Researcher: The target is a BclA C-terminal domain-containing protein from Bacillaceae.

Target sequence: MILSGTDIPLPNDQQLNNVNVNGGSTTFTVQQSGTYELEYHVYLTTPLLVNSRIMLNGTELPDSVIVPVTAMDHLTKKATVNLNAGDTLSLQLYNLLGVAILTPGDPTKVTSLSITKK

Starting minibinder sequence: DITIPLILEVAGETWPVFVFFESGPESAVTVPGPFGDDDDDLRLRRRLAREIRRRLRELGYRVRVVDNPDGSVTLYISN

Co-folded model of the target and the binder:
Amino acid sequence: MILSGTDIPLPNDQQLNNVNVNGGSTTFTVQQSGTYELEYHVYLTTPLLVNSRIMLNGTELPDSVIVPVTAMDHLTKKATVNLNAGDTLSLQLYNLLGVAILTPGDPTKVTSLSITKK
Amino acid sequence: DITIPLILEVAGETWPVFVFFESGPESAVTVPGPFGDDDDDLRLRRRLAREIRRRLRELGYRVRVVDNPDGSVTLYISN
């Protein structure tokens, strides 16, 4: 069973350290094998009941999943994962019918995916 | 189901927006506000909703916008 969702473009505040990005800034390819700490923040302009996850090579990374029980305007999670060079990562919203508007421009409240090799 | 990613330029800000709706004869989705619930936020919600309508119309959708009494804005999307 594959749940559909949408990849979030992350063109602002990218921390690109040995990570390649696609033209749409949705998909990040790690260039070195190792243990990584992944941390994401999704900032919405209003609370929504929406799920979030990191996709690893197109498959949901279980430790990254947030399924809120109430509407939230900030979704954040850390996950530690062993990655191989060439693995792809993306941040995704799913399980919403409606409109999600992400916060603009504030560096402390900008939706982000941090990819840190340990 | 259909997901339309948009980048909107409104009120001097760049807004990442995602519209998630069911394919079918008509779908209804609600546009939330960006922050606060004062008159400036209401006006901004309406501007964002109408920009979303314009962008969806460019993609070939028919879109009606209804301002609700509670300040929210509903988009009715059909193809």
């Amino acid at each position: 069973m594959i749940l559909s969702g949408t990849d979030i473009p992350l063109p602002n505040d990218q921390q690109l350290n040995n990570v390649n990005v696609n033209g749409g800034s949705t998909t990040f390819t790690v260039q070195q094998s190792g243990t990584y700490e992944l941390e994401y923040h999704v900032y919405l302009t209003t609370p929504l009941l929406v799920n979030s996850r990191i996709m690893l090579n197109g498959t949901e990374l279980p430790d990254s999943v947030i399924v809120p029980v109430t509407a939230m305007d900030h979704l954040t999670k850390k996950a530690t994962v062993n990655l191989n060079a060439g693995d792809t990562l993306s941040l995704q919203l799913y399980n919403l019918l409606g409109v999600a508007i992400l916060t603009p421009g504030d560096p402390t409240k900008v939706t982000s995916l941090s990819i840190t090799k340990k | 189901d259909i997901t339309i990613p948009l980048i909107l330029e409104v009120a001097g800000e760049t807004w990442p927006v995602f519209v998630f709706f069911e394919s079918g004869p008509e779908s209804a989705v609600t546009v939330p506000g960006p922050f606060g619930d004062d008159d400036d936020d209401l006006r901004l919600r309406r501007r964002l909703a109408r920009e979303i309508r314009r962008r969806l119309r460019e993609l070939g959708y028919r879109v009606r916008v209804v301002d609700n009494p509670d300040g929210s804005v509903t988009l009715y999307i059909s193809n």

Modeller: The structures and binding effects, however plausible, are computed rather than measured.

Researcher: What comes of mutating the binder from E to L at position 13 and G to D at position 71?

Modeller: Predicted affinity is higher, and both mutations are kept. Binder L13 lies against target P104, as the glutamate did, while position 71 makes no lasting target contact. Leucine plausibly suits the nonpolar proline ring better, though this step cannot separate the two mutations.

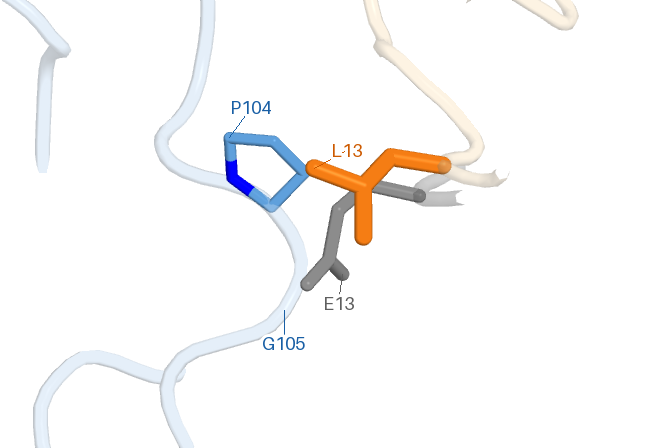
E to L at binder position 13 near target P104 and G105, with the old side chain gray, the new one orange and target residues blue. Dashes in these pictures mark polar contacts in a single prediction; a bond that most other predictions lack is treated as absent in the text.

Researcher: And V to A at position 17?

Modeller: This is expected to be a far weaker binder, so valine stays. Binder V17 rests against target I101, and the alanine variant has no reliable bound pose. Losing that hydrophobic contact may be more than this design can absorb.

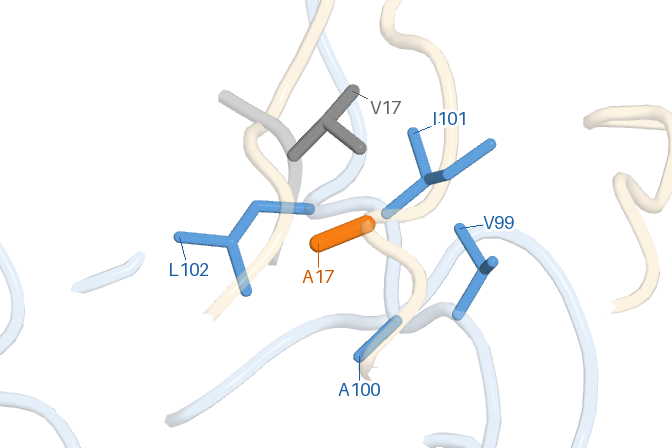
V to A at position 17, overlaid on the earlier design's pose, with target V99, A100, I101 and L102.

Researcher: What about P to V at position 5 with G to L at position 33?

Modeller: Predicted affinity is about the same, and neither is kept. Binder P5 only grazes target T6, whereas valine meets T6 and P9, and binder F20 gains contact with target G98. Position 33 hydrogen-bonds to target T45 through its backbone either way. The added packing brings no evident benefit.

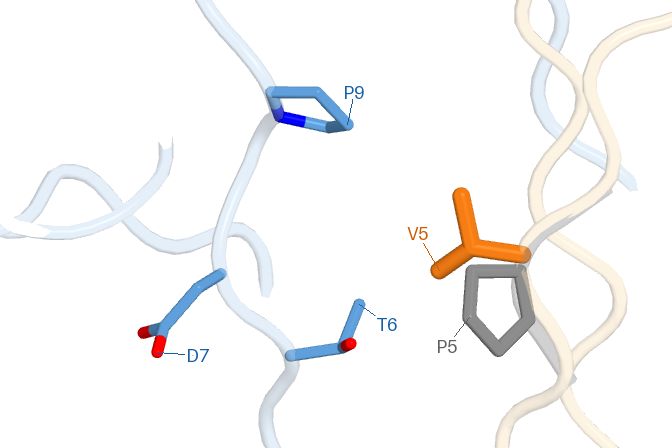
P to V at position 5, with target T6, D7 and P9.

Researcher: Suppose we make L to E at position 13 and T to P at position 30?

Modeller: The predicted effect is negative, so both are dropped. Binder T30 hardly reaches target V99, while proline brings a backbone hydrogen bond with it and contact with target G98. Those gains don't explain the decline. Returning a charge beside target P104 might, which fits the first step, but neither mutation is isolated.

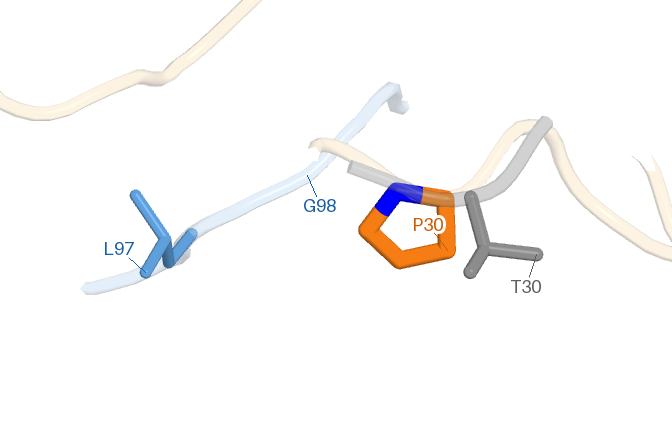
T to P at position 30, with target L97 and G98.

Researcher: How does D to N at position 67 fare?

Modeller: The predicted effect is neutral, and aspartate remains. Neither residue at this site in the binder's fourth strand holds a contact with the target, which probably makes the charge unimportant.

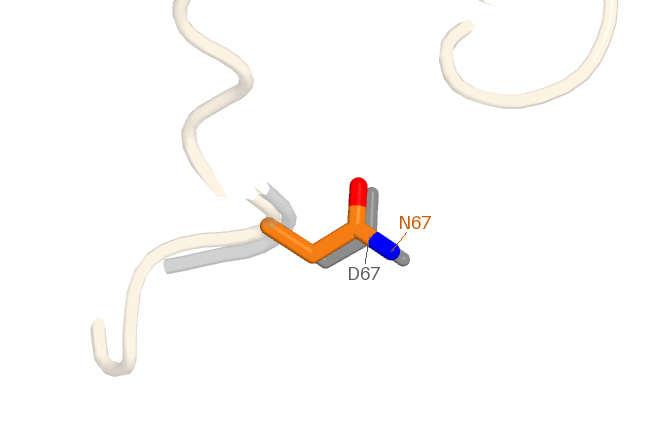
D to N at position 67, with no target residue near enough to draw.

Researcher: And P to N at position 34?

Modeller: Predicted affinity hardly moves, so proline stays. This binder loop residue only brushes target T45 and T46, and asparagine makes no steady contact. There seems to be little to lose.

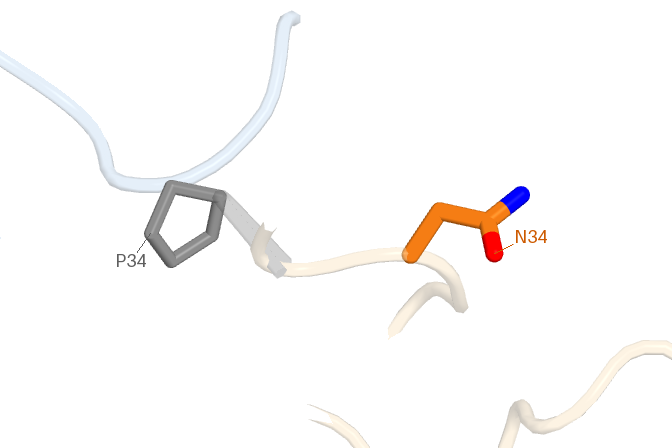
P to N at position 34, with the old binder overlaid on the new pose and no target residue near enough to draw.

Researcher: What does P to R at position 16 do?

Modeller: The variant is expected to be a stronger binder and becomes the best design so far. Like proline, arginine in the binder's second strand lies against target L102 and shares a backbone hydrogen bond with it. It also reaches target P9, packing there and hydrogen-bonding to its backbone, while binder F18 gains packing against target A100. The long side chain, with hydrogen-bond donors at its tip, probably ties the strand to this target loop.

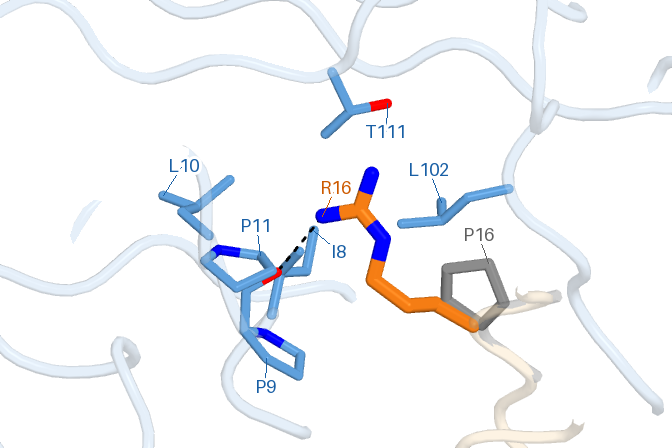
P to R at position 16, with target I8, P9, L10, P11, L102 and T111.

Researcher: What about P to Y at position 32?

Modeller: Predicted affinity is essentially unchanged, and the mutation is set aside. Binder P32 nestles against target T46, V99 and I101, whereas tyrosine only skims T46. Binder G33 loses its hydrogen bond to target T45, but binder F35 gains one there, and binder V31 meets target V99. The losses and gains may cancel.

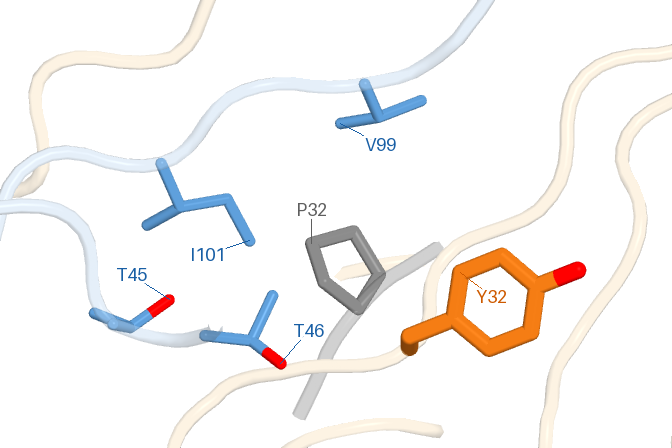
P to Y at position 32, with target T45, T46, V99 and I101.

Researcher: And P to Y at position 34?

Modeller: The predicted effect is again neutral, so the design stands. Tyrosine leans on target T45 and P104, where proline scarcely reaches T45, and binder F20 adds contact with target L97. Neither more nor less contact at position 34 appears to matter much.

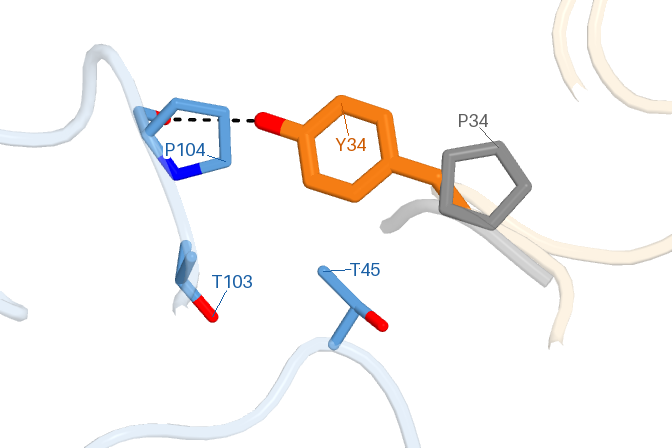
P to Y at position 34, with target T45, T103 and P104.

Researcher: What happens with R to P at position 16 plus T to V at position 30?

Modeller: Predicted affinity is lower, and neither carries forward. Binder P16 retains the contacts with target L102 but loses those with P9, and binder F18 stops packing against target A100. Position 30 remains at the fringe of target V99. Losing arginine is the likely cause, given the earlier step that changes position 16 alone.

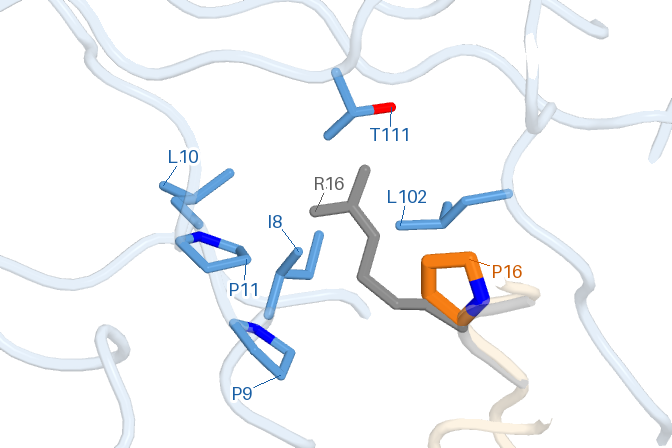
R to P at position 16, with target I8, P9, L10, P11, L102 and T111.

Researcher: How about V to W at position 19?

Modeller: The predicted effect is strongly negative, so valine is retained. Both side chains sit against target V99, and the contacts don't explain the drop. Perhaps the bulky, rigid indole fits poorly along this paired strand.

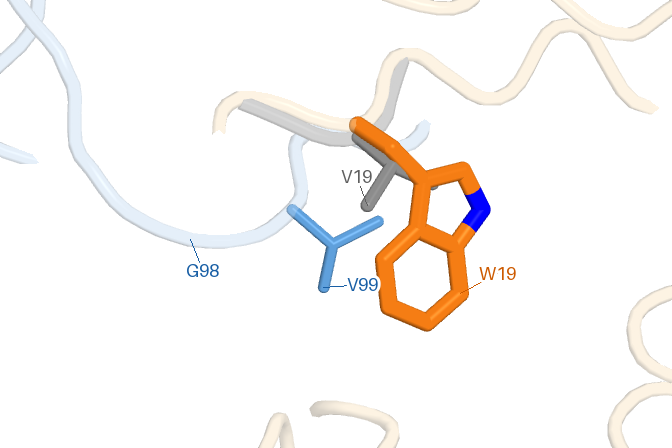
V to W at position 19, with target G98 and V99.

Researcher: And R to P at position 16 together with F to L at position 18?

Modeller: This is expected to be a much weaker binder, and both are discarded. Position 16 again loses target P9. Binder F18 touches target T6, I8, P9, L93, A100 and L102; leucine keeps the backbone bond to A100 but packs against only T6, I8 and L93. New contacts from binder T3 and P5 don't compensate. The drop exceeds that of the other step removing arginine, suggesting the broad aromatic ring matters, though its replacement is not tested alone.

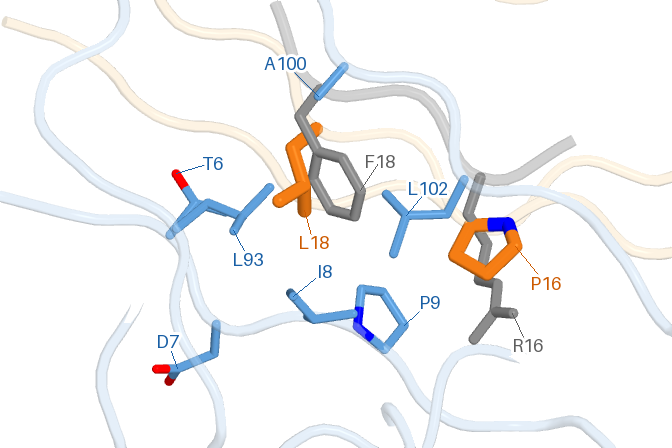
F to L at position 18 and R to P at position 16, with target T6, D7, I8, P9, L93, A100 and L102.

Researcher: What follows from E to D at position 22?

Modeller: There is no appreciable change in predicted affinity, and glutamate stays. Binder E22 reaches from a loop to target L97, which the shorter aspartate only grazes. That contact seems to contribute little.

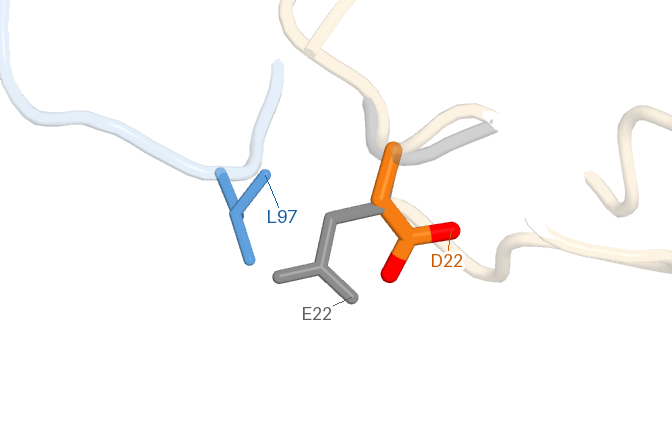
E to D at position 22, with target L97.

Researcher: What about T to M at position 14 with V to Y at position 17?

Modeller: Predicted affinity is far lower, so neither is adopted. Binder T14 lightly touches target P104 and binder V17 sits against target I101, but the variant cannot be placed with confidence. Tyrosine may crowd the strand pairing, although methionine could also be responsible.

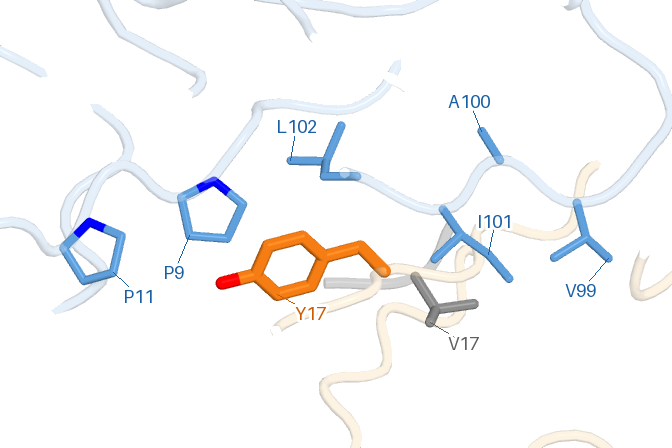
V to Y at position 17, overlaid on the earlier design's pose, with target P9, P11 and V99 through L102.

Researcher: And V to A at position 17, now on the best design so far?

Modeller: This time the predicted effect is neutral, and valine remains. Alanine only brushes target A100 and I101, giving up valine's packing against I101. The sole difference from the earlier alanine variant is binder R16, so its added hold on target P9 may make the loss tolerable.

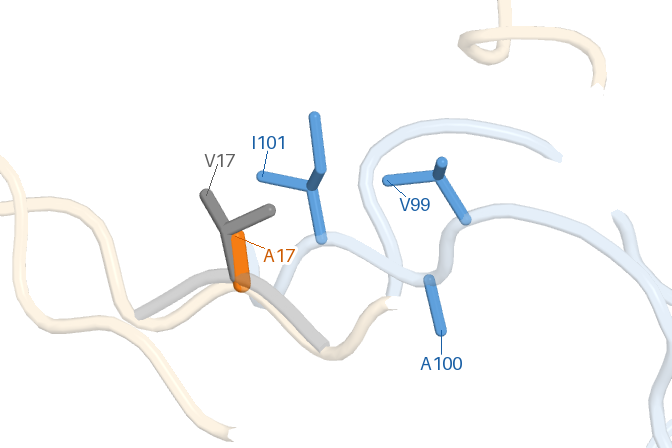
V to A at position 17, with target V99, A100 and I101.

Researcher: How does V to M at position 19 do?

Modeller: It is expected to bind about equally well and is not kept. Methionine preserves the contact with target V99, while binder F20 gains target L97 and binder T3 loses target T6. A flexible side chain may adapt where tryptophan cannot.

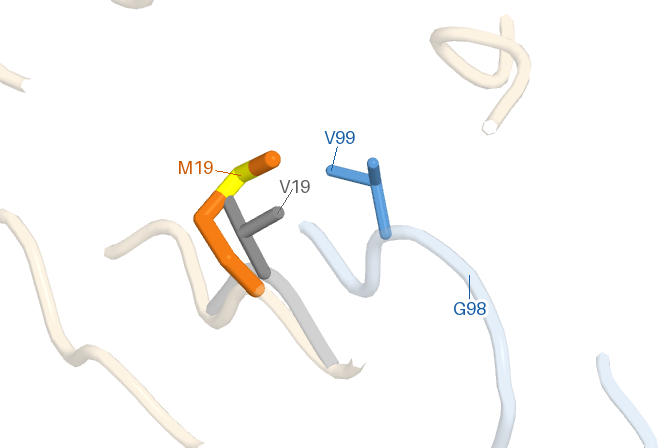
V to M at position 19, with target G98 and V99.

Researcher: Which design is best overall?

Modeller: The one carrying E to L at position 13, P to R at position 16 and G to D at position 71. Its predicted affinity is far higher than the starting design's, and its interface is modelled with confidence.

Its sequence is: DITIPLILEVAGLTWRVFVFFESGPESAVTVPGPFGDDDDDLRLRRRLAREIRRRLRELGYRVRVVDNPDDSVTLYISN

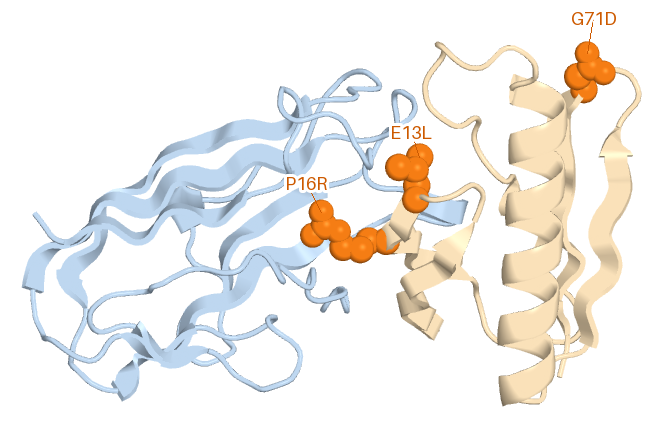
The whole final complex, with the target pale blue, the binder pale orange and side chains that differ from the start as orange spheres.

Researcher: What does this target want from a binder?

Modeller: The predictions favor a binder strand whose positions 16, 18 and 20 form backbone hydrogen bonds with target L102, A100 and G98. Along it, they favor arginine at 16 to reach target P9, probably phenylalanine at 18 to cover the hydrophobic patch around target I8, L93 and L102, and possibly leucine at 13 beside target P104. Binder W15 and F20 also supply aromatic packing, though neither is varied.

Position 17 suits valine against target I101, with alanine tolerated only alongside binder R16. Position 19 suits valine or methionine against target V99. The predictions argue against tryptophan at 19, proline at 16 and, less certainly, tyrosine at 17 or leucine at 18. The mutations tried at binder loop positions 22 and 32 to 34 bring no predicted gain, even when they add contacts.